# Editing a minibinder against a bacterial dehydrogenase

The target was a dehydrogenase from Pseudomonadota, possibly a single domain of it: MSTILITGCSSGFGLQTAKLFLARGWEVIATMRTPTEGLLPASERLRVLALDITDPASIARVVAAAGPIDVLVNNAGFGGAVSG

The starting design was a 91-residue minibinder: MIKINASKYKTLEELSKALKKKIKKEAPEEFKDYELIDDLMIIVRYNDNKVKLVFPVDGENMPKGSEKKGAEILLWIATNAVVIDDEEEEQ

The site combined an exposed strand edge with a largely hydrophobic patch. The binder's third strand paired with the target's backbone from Asp70 to Asn74. Beside it, the binder's third helix covered the target's Phe13, Thr17, Leu20, Phe21, Arg24 and Trp26.

All structures and outcomes here came from computation and may not reflect real binding. Each candidate was made by editing the best design so far, called the reference, and was compared with it.

## Methionine in place of Leu40

Predicted binding held with methionine in place of Leu40. Neither side chain, in the binder's second helix, kept a steady hold on the target. Elsewhere, binder Glu72 settled against target Leu20, but the starting design remained the reference.

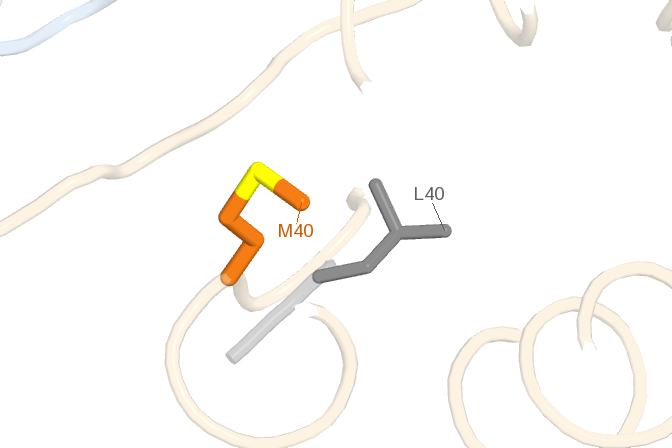
Methionine in place of Leu40, with the old binder laid onto the new pose and no target residue near enough to draw; close-ups show old side chains gray, new ones orange and target residues blue. Here and below, any dashes link polar atoms that lie close in one sampled model; a bond that most other predictions lack is treated as absent in the text.

## Valine in place of Leu53, asparagine in place of Glu67, valine in place of Ala71

With valines at 53 and 71 and asparagine at 67, modelled binding got far worse. Leu53 had lain against target Val71 in the strand pairing, while in the helix Glu67 had met target Phe13 and Gln16, and Ala71 had met Thr17. No reliable pose emerged, so the damage could not be traced to one edit.

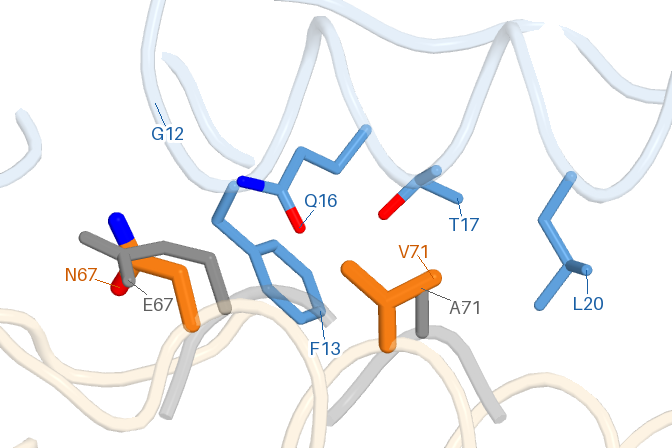
Valine in place of Ala71 and asparagine in place of Glu67, with target Phe13, Gln16 and Thr17.

## Aspartate in place of Leu53, arginine in place of Glu67, valine in place of Ala78

The prediction placed aspartate at 53, arginine at 67 and valine at 78 far below the reference. The pose shifted, Asp53 lost leucine's contacts, and binder Phe55 lost its backbone bond to target Leu72. Arg67 lay against target Gly12 and Phe13, and Val78 added target Val71 to alanine's partners, Phe21 and Trp26. Aspartate suits strands poorly and may have loosened the pairing, although it was not tested alone.

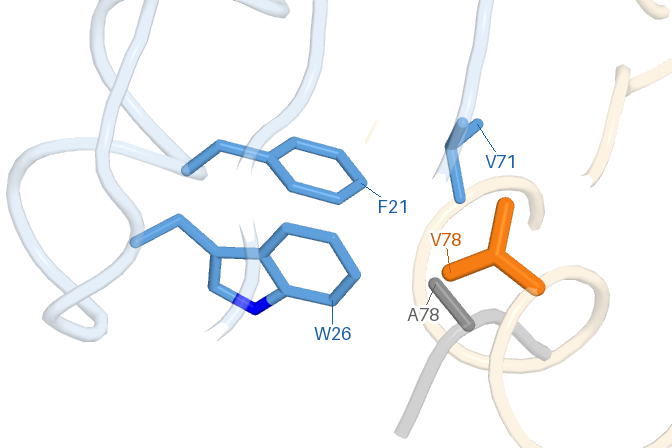
Valine in place of Ala78, with target Phe21, Trp26 and Val71.

## Aspartate in place of Asn47

Per the model, binding after aspartate replaced Asn47 moved neither up nor down. This position in the binder's second strand made no lasting target contact in either form, which probably explained its tolerance of a charge. The edit was not kept.

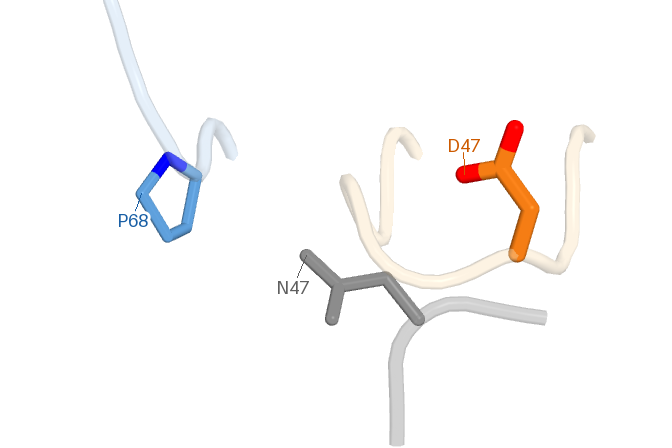
Aspartate in place of Asn47, with target Pro68.

## Glutamine in place of Arg45, arginine in place of Lys50, asparagine in place of Pro56

With glutamine at 45, arginine at 50 and asparagine at 56, predicted affinity was higher. Position 45, in the second strand, stayed clear of the target. In the pairing strand, Arg50 brushed target Asp70, which lysine had not steadily reached, and Asn56 hydrogen-bonded to target Asn74, which proline had only grazed.

Removing proline also restored a backbone amide, which may have favored a regular strand. The contributions could not be separated, and all three edits passed into the new reference.

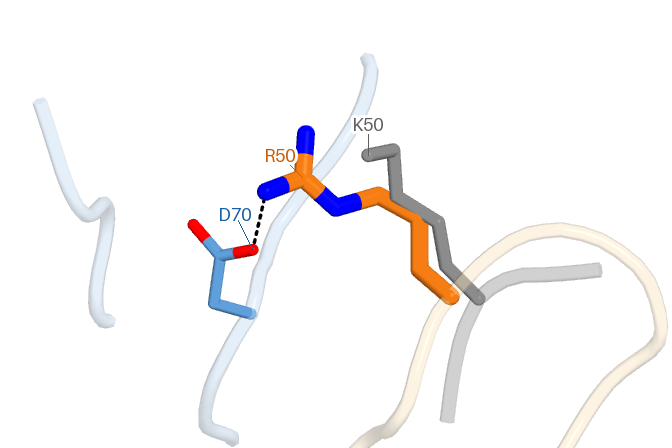
Arginine in place of Lys50, with target Asp70.

## Proline in place of Gly59

According to the structural model, proline in place of Gly59 increased binding. In the loop following the pairing strand, glycine's backbone had hydrogen-bonded to target Asn75; proline rested against that residue instead. Its ring may also have stiffened the loop in a useful shape. This candidate became the reference, and in it binder Arg50 formed a salt bridge with target Asp70.

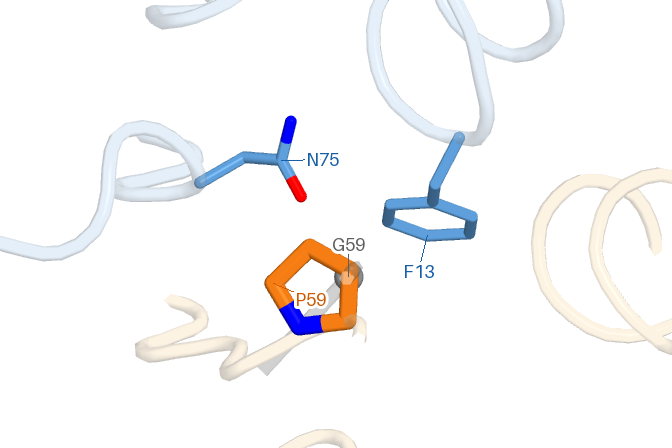
Proline in place of Gly59, with target Phe13 and Asn75.

## Lysine in place of Ser66, methionine in place of Leu74, glutamate in place of Thr79

With lysine at 66, methionine at 74 and glutamate at 79, all in the third helix, predicted binding worsened. Position 66 stayed out of contact. Met74 kept target Phe13 and Val73 but traded Phe21 for Thr17. Glu79 formed a salt bridge with target Arg24 and a hydrogen bond to Trp26, which threonine had scarcely reached. These polar gains evidently did not offset the cost of the combination.

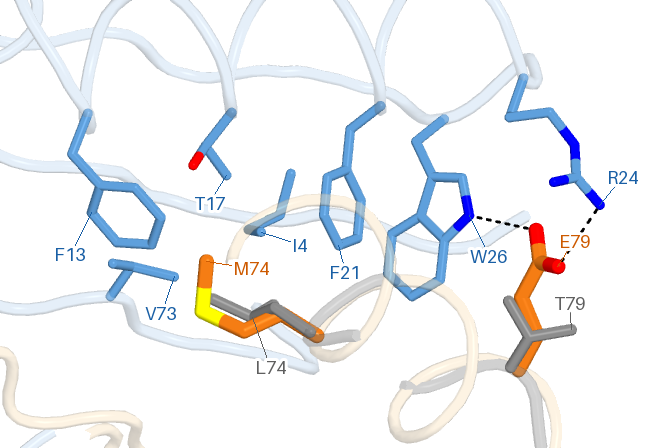
Methionine in place of Leu74 and glutamate in place of Thr79, with target Phe13, Thr17, Phe21, Arg24 and Trp26.

## Methionine in place of Leu74

When it came to methionine at 74 alone, modelled binding got worse. Leucine had bridged target Phe13, Phe21 and Val73. Methionine kept Val73 and reached Thr17 but left both aromatic rings, while binder Val57 gained contact with target Asn75. A compact, branched side chain apparently filled this hollow better than a long, flexible one.

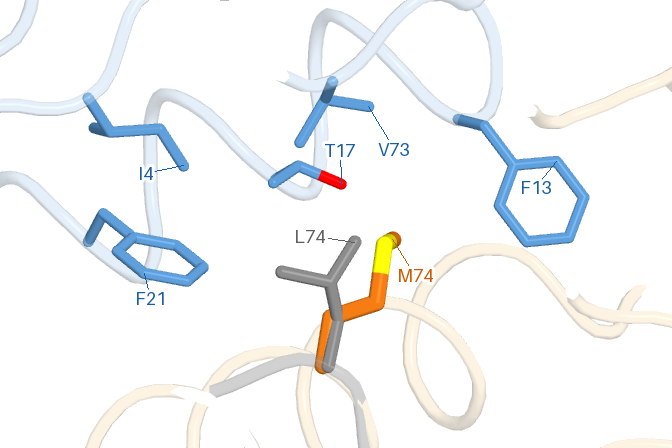
Methionine in place of Leu74, with target Phe13, Thr17, Phe21 and Val73.

## Leucine in place of Phe55

Leucine in place of Phe55 ranked below the reference in predicted binding. It preserved this strand position's backbone bonds and its packing against target Val71 and Val73. Despite new contacts nearby, binder Arg50 lost its salt bridge and binder Leu74 parted from target Phe21. The larger aromatic ring may have helped hold its neighbors in position.

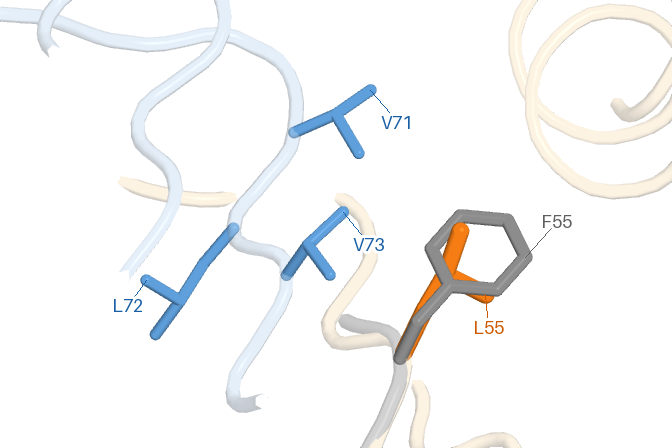
Leucine in place of Phe55, with target Val71, Leu72 and Val73.

## Isoleucine in place of Val83

Per the model, isoleucine in place of Val83 moved binding downward. Neither residue, in the binder's fourth strand, had a steady target partner, so the contacts did not explain the loss.

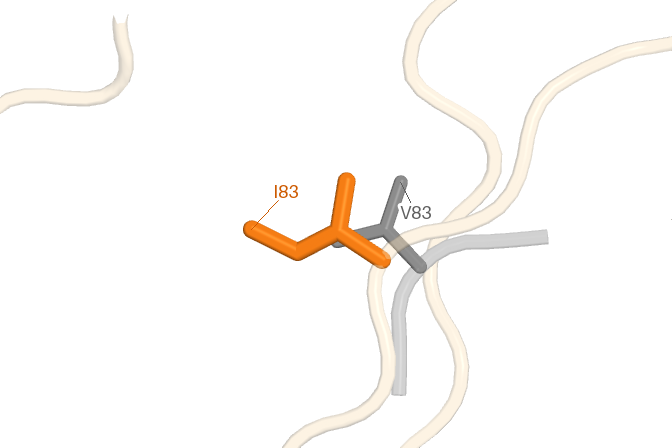
Isoleucine in place of Val83, with no target residue near enough to draw.

## Glutamate in place of Thr79

With glutamate at 79 alone, predicted affinity was lower than the reference's. The salt bridge to target Arg24 and hydrogen bond to Trp26 returned, but binder Leu74 lost target Phe21 and binder Leu75 lost Trp26. Polar contacts at the rim, where water competes for them, seemed a poor exchange for hydrophobic packing.

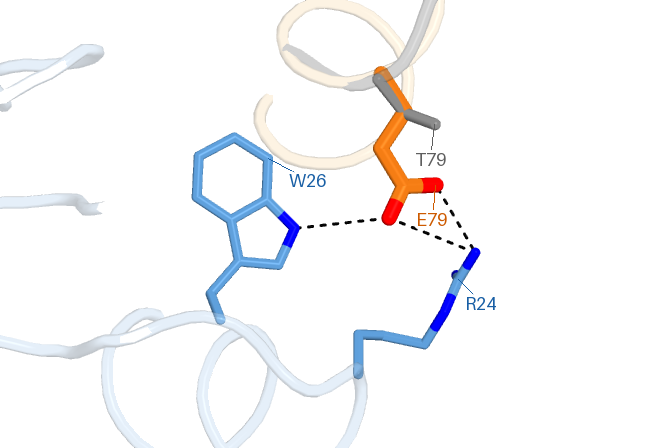
Glutamate in place of Thr79, with target Arg24 and Trp26.

## Lysine in place of Glu60

According to the structural model, lysine in place of Glu60 decreased binding. Glutamate had made no steady target contact from this loop, whereas lysine lay against target Phe78, and further contacts appeared along the binder's strand and helix. These gains left the decline unexplained, though the charge reversal may have mattered.

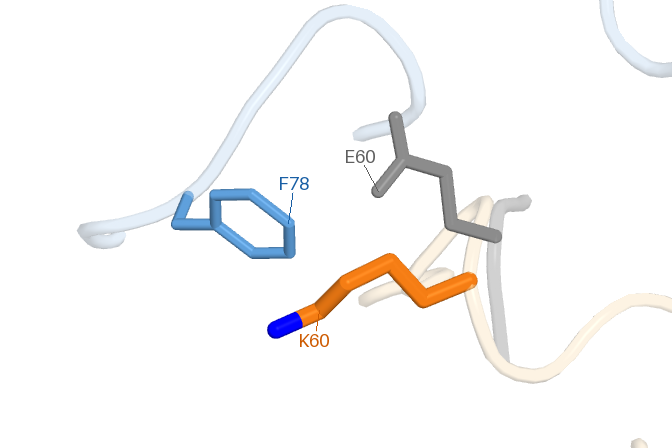
Lysine in place of Glu60, with target Phe78.

## Isoleucine in place of Leu53

Predicted binding worsened with isoleucine in place of Leu53. Both made the same backbone bonds to target Asp70 and Leu72, so the contacts offered no explanation. Branching closer to the backbone may have fitted less well here.

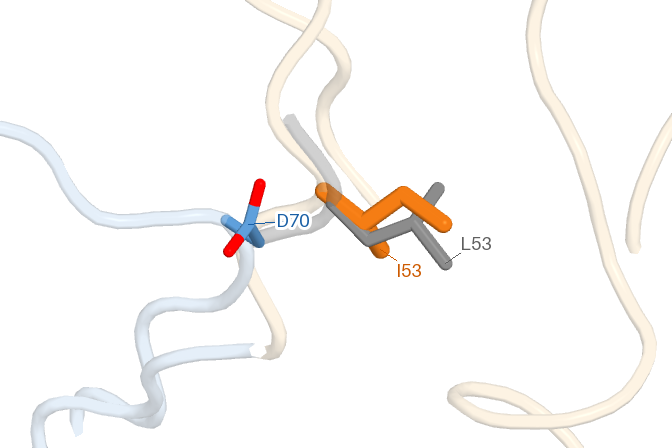
Isoleucine in place of Leu53, with target Asp70.

## Valine in place of Tyr46, methionine in place of Leu74, isoleucine in place of Val83

With valine at 46, methionine at 74 and isoleucine at 83, modelled binding got worse. Strand positions 46 and 83 stayed off the target. Met74 this time kept target Phe21 and Val73 but exchanged Phe13 for Thr17. The edits at 74 and 83 had each been unfavorable alone, leaving the effect of Val46 unknown.

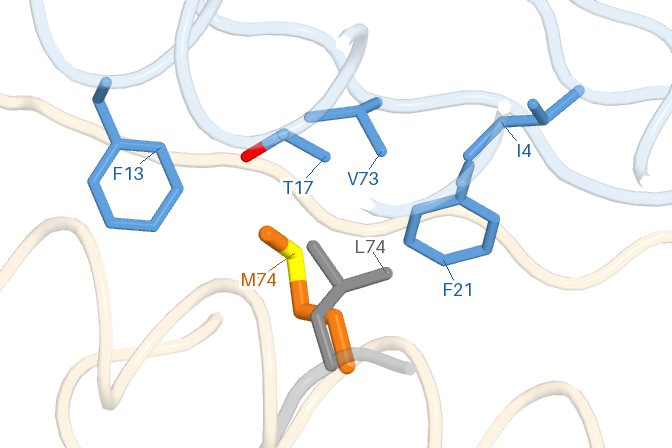
Methionine in place of Leu74, with target Phe13, Thr17, Phe21 and Val73.

## Phenylalanine in place of Leu40, proline in place of Leu53, glutamate in place of Leu75

The prediction put phenylalanine at 40, proline at 53 and glutamate at 75 far below the reference. Phe40 pressed on target Phe13, which leucine had only skimmed. Pro53, lacking an amide hydrogen, gave up the backbone bonds to target Asp70 and Leu72, and binder Arg50 lost its salt bridge.

Glu75 paired with target Arg24 but lost Trp26 and set a charge against Leu20 and Phe21. Either the disrupted pairing or that charge could have been costly.

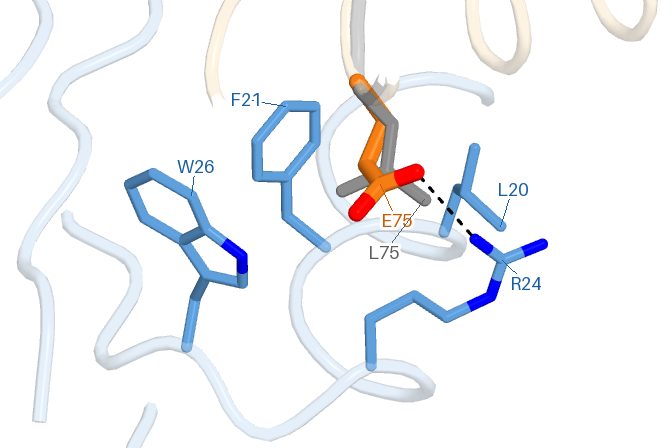
Glutamate in place of Leu75, with target Leu20, Phe21, Arg24 and Trp26.

## Lysine in place of Arg50, glutamine in place of Glu67, arginine in place of Ala78

After lysine at 50, glutamine at 67 and arginine at 78, computed binding moved sharply downward. The edits replaced residues that had engaged target Asp70, Phe13, and the Phe21 and Trp26 pair, respectively, and the model found no dependable pose. Arginine was plausibly too large and polar for alanine's aromatic niche, but no edit could be singled out.

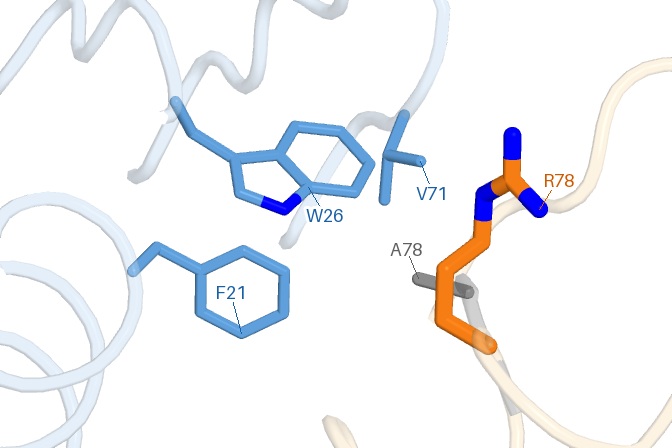
Arginine in place of Ala78, with target Phe21, Trp26 and Val71.

## Lysine in place of Glu67

With lysine in place of Glu67, predicted affinity was far lower. Both side chains lay against target Phe13, so contacts did not account for the drop. Every candidate that removed this glutamate had fared far worse, suggesting a role for its negative charge, although only lysine was tested alone.

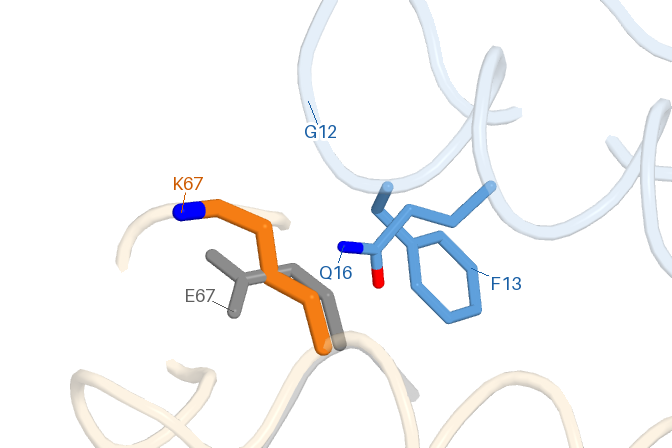
Lysine in place of Glu67, with target Gly12, Phe13 and Gln16.

## What the target wanted from a binder

The best design carried Gln45, Arg50, Asn56 and Pro59. Its modelled interface was confident, and its predicted binding was far better than that of the start.

Its sequence was: MIKINASKYKTLEELSKALKKKIKKEAPEEFKDYELIDDLMIIVQYNDNRVKLVFNVDPENMPKGSEKKGAEILLWIATNAVVIDDEEEEQ

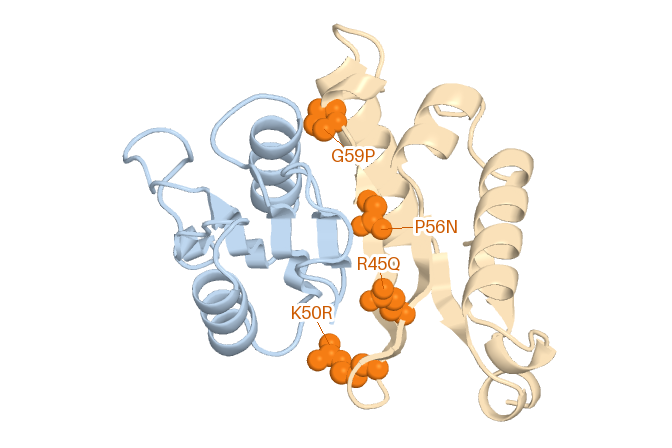
The whole final complex, with the target pale blue, the binder pale orange and side chains that differ from the start as orange spheres.

The predictions favored an unbroken binder strand, with Leu53, Phe55 and Val57 pairing along the target's backbone from Asp70 to Asn74. Leucine was preferred at 53 and an aromatic ring at 55. Arg50 and Asn56, adopted together with Gln45, supplied polar partners for target Asp70 and Asn74, and loop Pro59 rested on target Asn75.

On the binder's helix, they favored glutamate at 67 beside target Phe13 and leucine at 74 among Phe13, Phe21 and Val73. Hydrophobic Leu75 and small Ala71 and Ala78 completed the face, though their replacements were tried only in combinations.

The predictions argued against lysine at binder positions 60 or 67, methionine at 74, isoleucine at 53 or 83 and, less directly, proline or aspartate at 53. They also disfavored reaching for target Arg24 at the expense of packing against Phe21 and Trp26.